Mutants of a minibinder against phosphoserine aminotransferase

Target, phosphoserine aminotransferase from Ustilaginaceae: MSKPSISLTHAFTMTLTVGAPHALPGTPVGDRSFIPVTGGTVEGEGVEAKVTPNGGDFAIVRDGYGKLDVRVHAITQDGEALYIQYYGHLEVTSAVAKILGGDASAQSTNFDDQYLLTTPVIEAPATSKLAWVNRTVFVGKGRFEISSDGLAVVYEVFKAK

Starting minibinder, 76 residues: MNEKIFDKKLEEYVKNKNIELTVEEAKDAYSAMSKYLEAFPTATAMTFKADGKSIKFTGEEMREFVKEYEKLLKEQ

Folding the sequences together gives this model.
Amino acid sequence: MSKPSISLTHAFTMTLTVGAPHALPGTPVGDRSFIPVTGGTVEGEGVEAKVTPNGGDFAIVRDGYGKLDVRVHAITQDGEALYIQYYGHLEVTSAVAKILGGDASAQSTNFDDQYLLTTPVIEAPATSKLAWVNRTVFVGKGRFEISSDGLAVVYEVFKAK
Amino acid sequence: MNEKIFDKKLEEYVKNKNIELTVEEAKDAYSAMSKYLEAFPTATAMTFKADGKSIKFTGEEMREFVKEYEKLLKEQ
Repeated sequence: MSKPSISLTHAFTMTLTVGAPHALPGTPVGDRSFIPVTGGTVEGEGVEAKVTPNGGDFAIVRDGYGKLDVRVHAITQDGEALYIQYYGHLEVTSAVAKILGGDASAQSTNFDDQYLLTTPVIEAPATSKLAWVNRTVFVGKGRFEISSDGLAVVYEVFKAK
Repeated sequence: MNEKIFDKKLEEYVKNKNIELTVEEAKDAYSAMSKYLEAFPTATAMTFKADGKSIKFTGEEMREFVKEYEKLLKEQ
């Protein structure tokens, strides 16, 4: 009997602009870090949404990885709300360490420079043309982008079938 | 010239510790580690990755690397 397969099809590009991390080192669960989300965009499937500055990442950094725990809110061009929550794993490579440490020489990364995979849950109003997201399993793959506007995390988000 | 002396001492240090980094990679690793440890002083690991190379440093190894690197900087 053959094993089933899963395929991934691109659905959204999610860009999160982030502020400086607020470290809580040495907690009982590890090195906690809060990373505020200051804005961003979600684009795809005929939608453009703006990420509000009301979310953040309550990460734990331990053993060379960040365990991500993110919640963000976005508003579509039509005024509909989106709820986005994800867990994930971020490999702390030297390039990522420069970014997390605020090194002036930090540079944007490519998607394959570090392990950064996430499992987003996306929720939309039941009446929305995006309501299909409510019953969809997503996988995100991320990279860091540094520009004159600061630091962003860029995720390509795929729906599983 | 002082930079040439520093580079030679750094090369000697990484060779003596069996750290498979070039001088330029070691400078890059130091930059990453020093800023990372400033933000997360209790950090327990970091992985240096470049040109197909992957070297994991424990927290103790990172702190020692930074300490020795900075010692070399003071000597020039």

The site combined a target helix (S94 to G101), the residues flanking it (E91 to T93, and D103), and neighbouring strands and loops around A23, D31 and D63. The binder met it with helix 2, strand 1 and the loop between them. All structures and outcomes were computed, not measured, with each effect judged by comparing predicted interfaces. Each mutant was made from and compared with the reference, the best design up to that point, initially the starting sequence.

1. M46→H, in binder strand 1, had a negative predicted effect. Methionine had rested against target V92, S94 and A97, and the mutant could not be placed with confidence. A rigid, polar ring probably suited this largely nonpolar patch less well than a flexible hydrophobic chain.

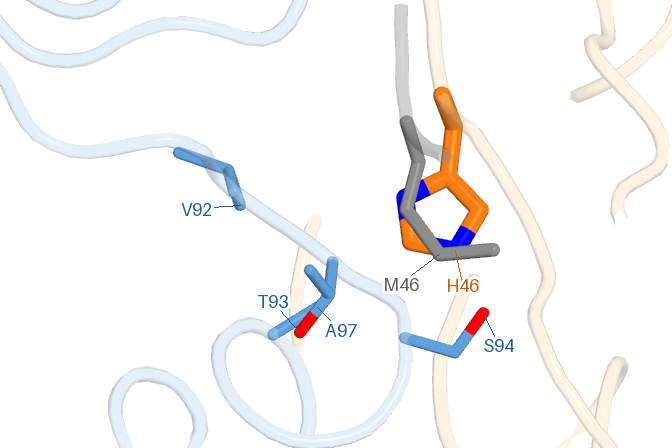
M46→H near target V92, S94 and A97, with the old side chain in gray, the new one in orange and target residues in blue. The close-ups each come from a single predicted structure, whose polar contacts are dashed; a bond that most other predictions lack is treated as absent in the text.

2. M46→Q made the binder less likely to bind, by the model, and no reliable complex emerged. Glutamine has roughly the reach and flexibility of methionine, suggesting that the contact with target V92 and A97 depended on hydrophobic character as well as shape.

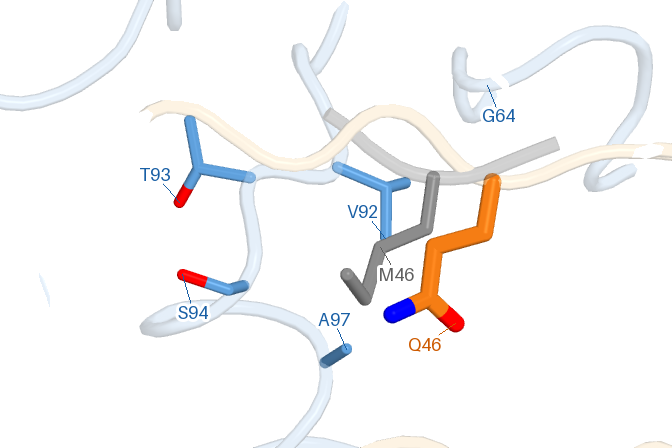
M46→Q with target G64, V92, S94 and A97.

3. For A32→V, in binder helix 2, the predicted effect was negative. Alanine had sat against target S94 and K98, whereas the mutant's position was uncertain. Valine may have been too bulky where the two helices met, and its branching is also less favorable in a helix.

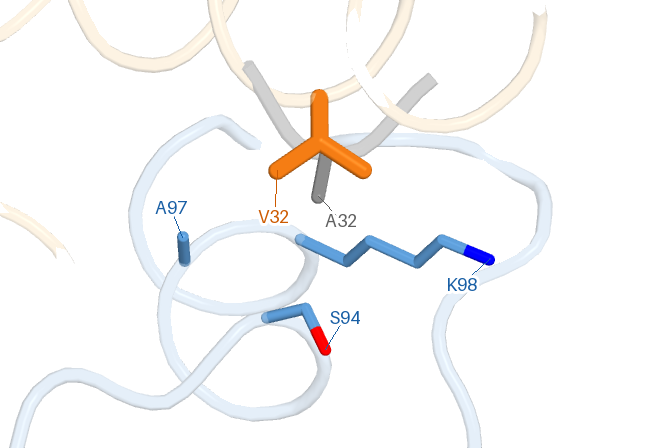
A32→V facing target S94, A97 and K98.

4. Y36→F, also in helix 2, lowered the modelled likelihood of binding. Tyrosine had contacted target V92 and A97, and removing only its hydroxyl left no dependable binding mode. The contacts did not explain why that group mattered.

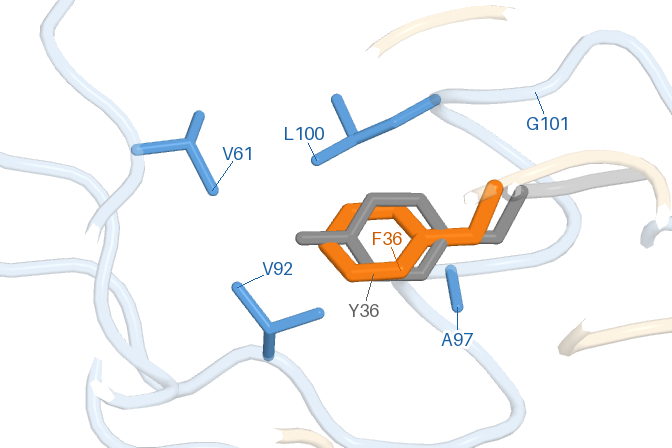
Y36→F among target V61, V92, A97 and L100.

5. The predicted effect of K49→L, in strand 1, was negative. Lysine had formed a salt bridge with target E91 and leaned on T93. Leucine cannot pair with a carboxylate, which may be why the model failed to settle on a complex.

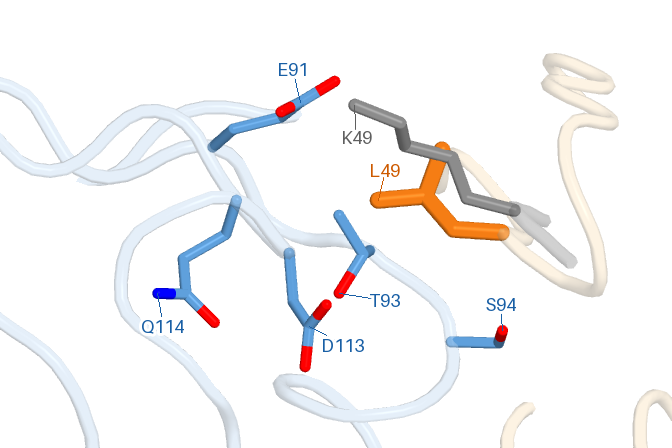
K49→L, overlaid on the earlier design's pose, near target E91, T93 and S94.

6. With A32→N, binding was predicted to be less likely. The close fit of alanine against target S94 and K98 gave way to an uncertain arrangement. Polar asparagine and nonpolar valine both did worse, pointing to size or helix preference more than polarity.

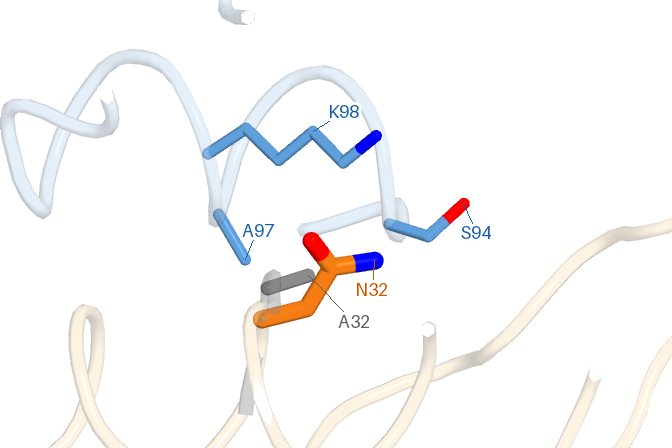
A32→N opposite target S94, A97 and K98.

7. Y36→D was negative in its predicted effect. A short, charged side chain replaced the ring that had covered target V92 and A97, and the binder was not confidently positioned. Aspartate would cover little of that nonpolar surface and be costly to bury there.

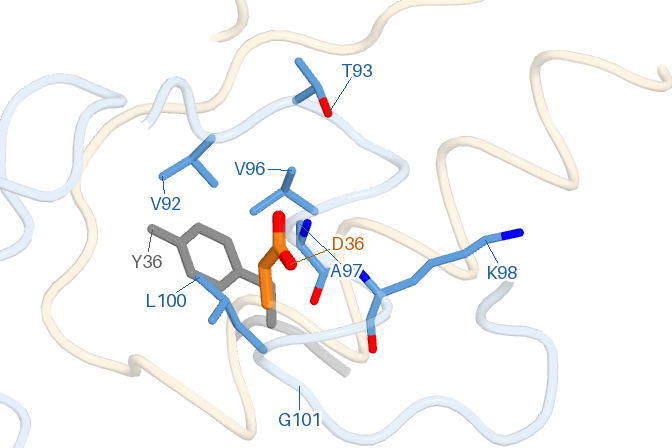
Y36→D, superimposed on the earlier design's pose, with target V92, A97 and L100.

8. T47→L, in strand 1, was less likely to bind according to the model. The backbone of T47 had hydrogen-bonded to the backbone of target V92 and S94; the mutant yielded no trustworthy complex. Leucine has the same backbone groups, so the loss may reflect threonine's stronger preference for the extended shape that aligns them.

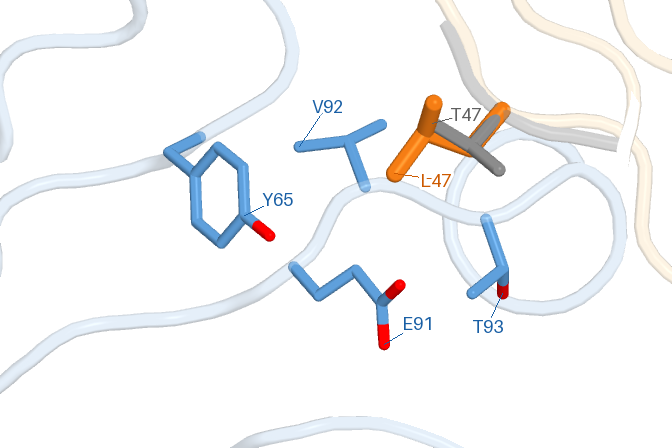
T47→L alongside target Y65, E91, V92 and T93.

9. The model assigned a negative effect to A45→N, in strand 1. Alanine had lain against D63 in a target loop, and with asparagine the placement became unreliable. There may have been little room for more than a methyl group.

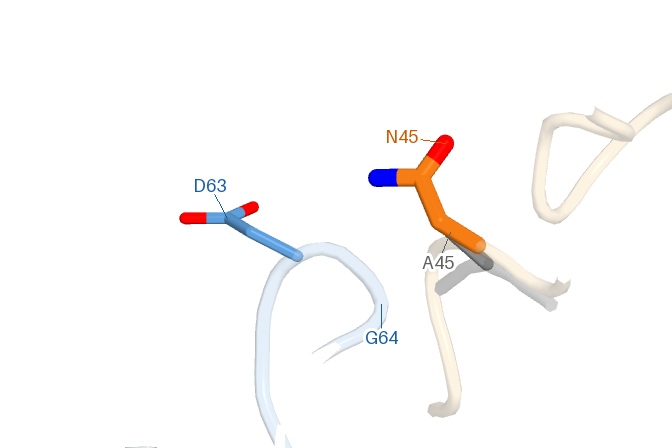
A45→N next to target D63 and G64.

10. The model assigned a positive effect to A39→M, in helix 2. Alanine had only grazed target A23, L100 and G101, whereas methionine packed against P21, A23 and L100. Binder F40 also gained contact with target P25, and binder K49 added packing against target E91. The longer side chain apparently filled a hydrophobic space that alanine had left open. This mutant became the reference.

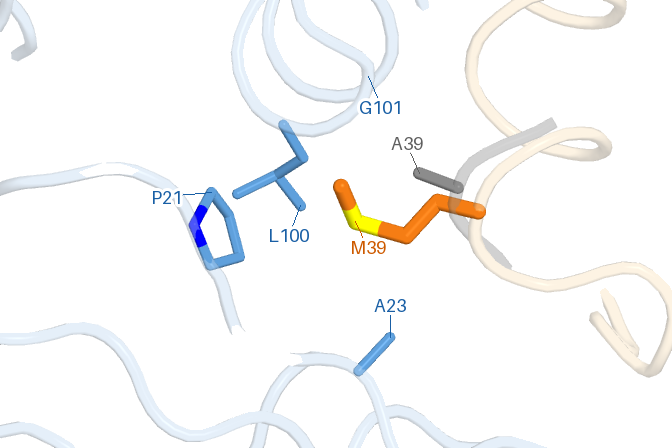
A39→M among target P21, A23, L100 and G101.

11. F48→I, in strand 1, reduced the predicted likelihood of binding. Phenylalanine had touched target S94, and the mutant had no well-defined bound position. That contact alone hardly explained the result; the ring may also have supported the binder's own fold.

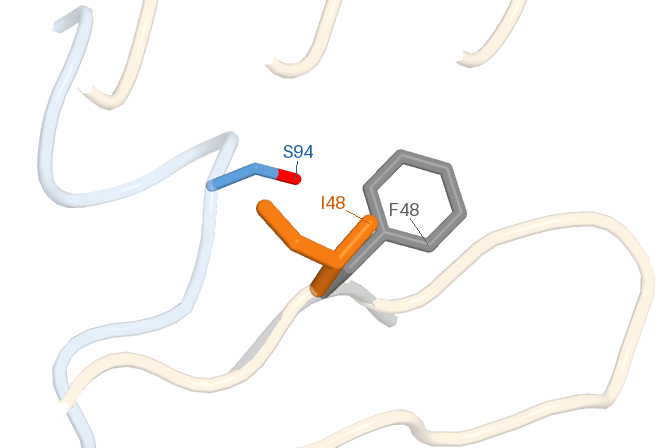
F48→I beside target S94.

12. F40→M, in the binder loop after helix 2, had a strongly positive predicted effect. Methionine met target A23, P25 and D31, as phenylalanine had in the reference, while binder T42 gained packing against target P25. A slimmer, more flexible side chain may have let the loop seat better, although the contacts changed little for so large a gain. The reference now carried A39→M/F40→M.

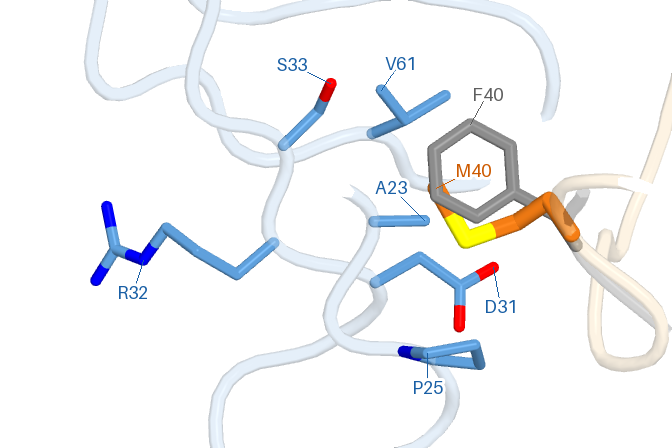
F40→M with target A23, P25, D31 and S33.

13. T42→K, in the same loop, had a strongly negative predicted effect. Threonine had nestled against target P25 and G26, hydrogen-bonding to D31 and to the G26 backbone. With lysine, no convincing complex was found. Although its charge complements D31, it was probably too long to reproduce these short-range bonds.

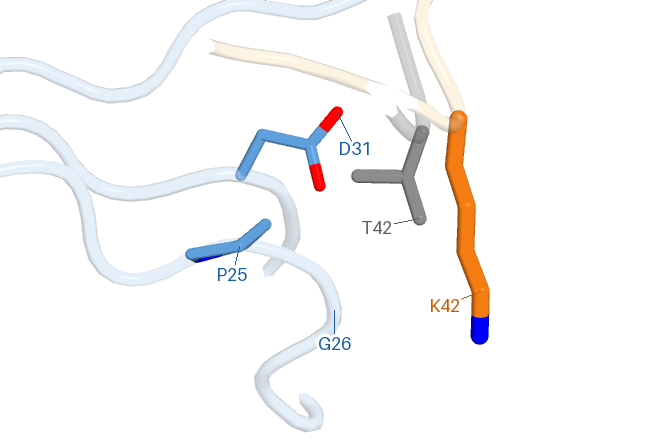
T42→K near target P25, G26 and D31.

14. By the model, T42→M was far less likely to bind, and its position on the target remained unresolved. Methionine lacks threonine's hydroxyl, so the likely cost was the hydrogen bonding to target G26 and D31, perhaps compounded by extra bulk.

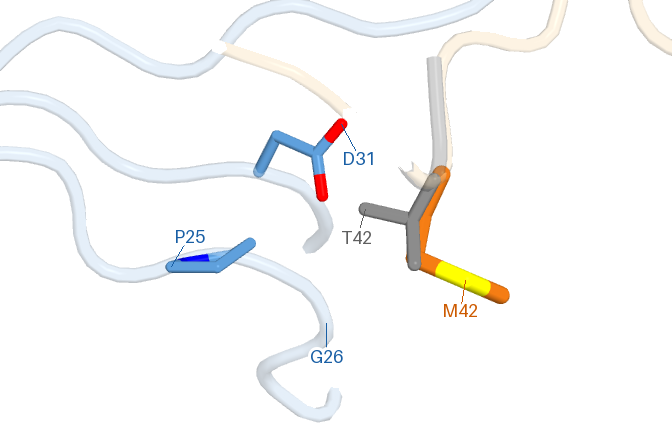
T42→M beside target P25, G26 and D31.

15. For T42→L, the predicted effect was large and negative. Leucine still touched target G26 but lost the hydrogen bonds and the P25 contact. Binder M40 also came away from target A23 and P25, and K56, in binder strand 2, lost a salt bridge to target D63. This wider disruption suggested that the small, polar threonine helped hold other parts of the interface in place.

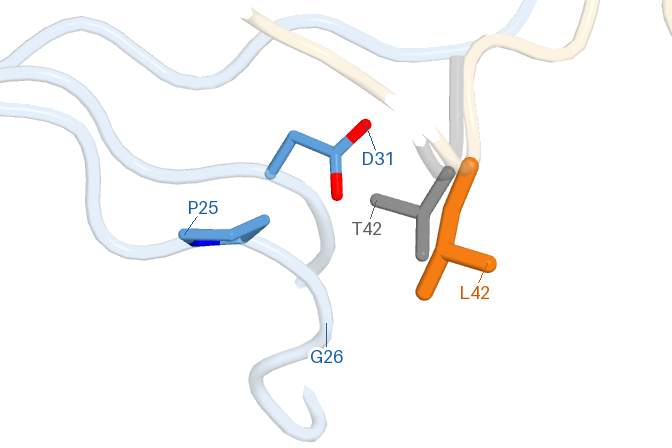
T42→L with target P25, G26 and D31.

16. A45→N, now added to the A39→M/F40→M reference, made predicted binding much less likely. Alanine had still been in contact with target D63, and again the mutant could not be reliably placed. The gains elsewhere evidently had not made this position tolerant of asparagine.

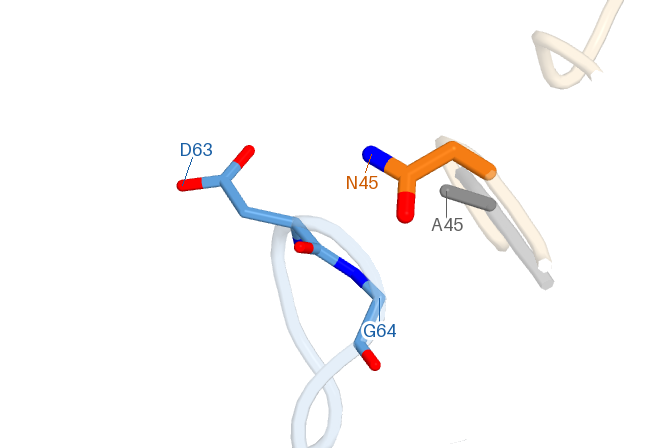
A45→N shown with target D63 and G64.

17. A45→E gave a strongly negative predicted effect. No credible bound arrangement replaced the one in which alanine met target D63. As with asparagine, crowding was a plausible cause, here possibly joined by repulsion between like charges.

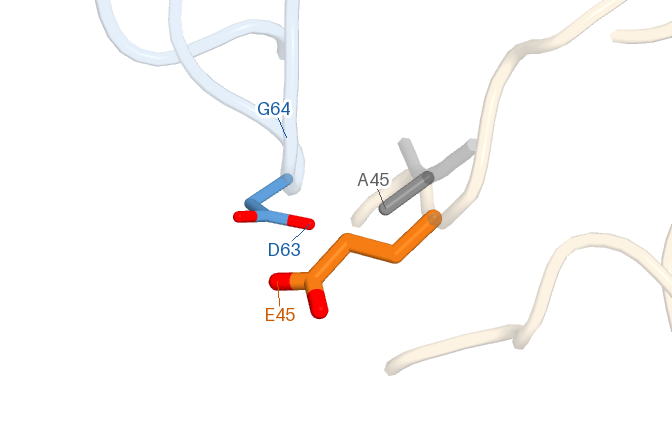
A45→E near target D63 and G64.

18. K35→A, in helix 2, was more likely to bind, by the model. Alanine lay against target G101 and D103 just as lysine had, so the contacts did not account for the gain. Lysine had made no salt bridge with D103, and a compact, helix-favoring residue may have provided the packing at less conformational cost. The mutation was kept in the reference.

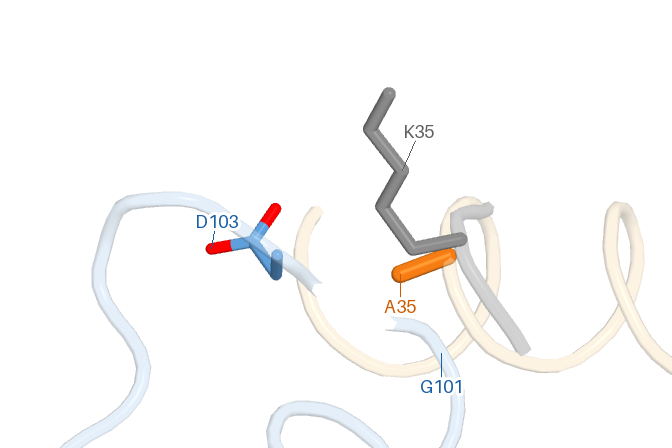
K35→A facing target G101 and D103.

19. The predicted effect of Y36→R was strongly negative. The tyrosine ring had remained against target V92 and A97, but with arginine the model was unsure where the binder sat. A charged group probably fitted this nonpolar surface poorly, though the phenylalanine result implied a more specific preference for tyrosine.

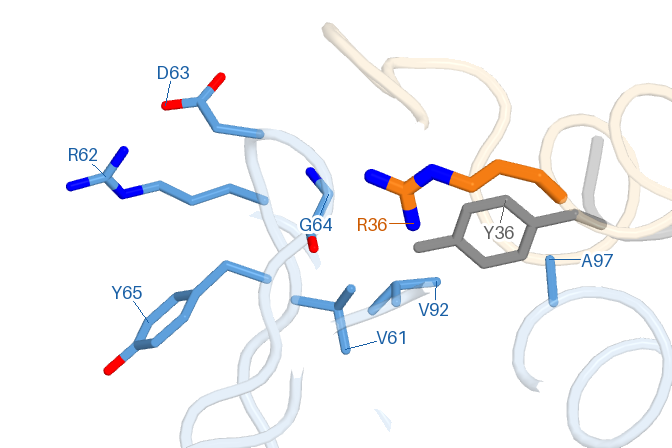
Y36→R among target V61, D63, V92 and A97.

The best design, K35→A/A39→M/F40→M, had a confidently predicted interface and was far more likely than the starting design to bind, by the model.

Final sequence: MNEKIFDKKLEEYVKNKNIELTVEEAKDAYSAMSAYLEMMPTATAMTFKADGKSIKFTGEEMREFVKEYEKLLKEQ

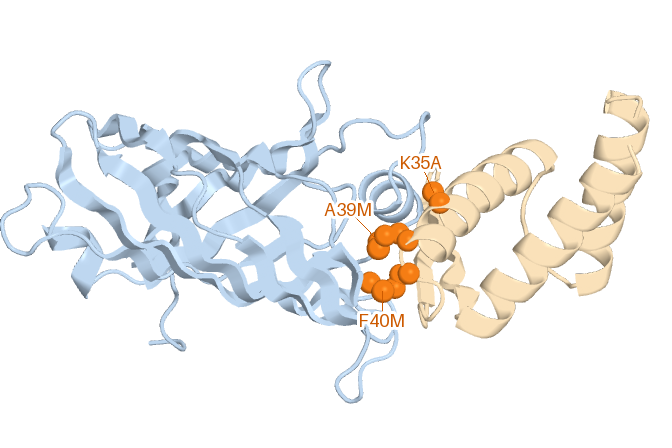
The whole final complex, with the target in pale blue, the binder in pale orange and side chains that differ from the start as orange spheres.

Against this target, the predictions favored a binder helix with small residues at 32 and 35, where it approached the target helix, tyrosine at 36 over target V92 and A97, and methionine at 39 reaching target A23 and L100. In the binder loop, they favored flexible methionine over phenylalanine at 40, against target A23 and P25, and threonine at 42 for hydrogen bonds to target G26 and D31. Along strand 1, they favored alanine at 45 beside target D63, hydrophobic methionine at 46, strand-forming threonine at 47 for backbone pairing with target V92 and S94, and phenylalanine over isoleucine at 48.

Modelled salt bridges joined binder K49, D28 and K56 to target E91, K98 and D63, respectively, although only K49 was tested by mutation. The changes to avoid in the binder, according to the predictions, were larger side chains at 32, 42 and 45, polar replacements at 46, leucine at 47 or 49, and a charge or loss of the hydroxyl at 36.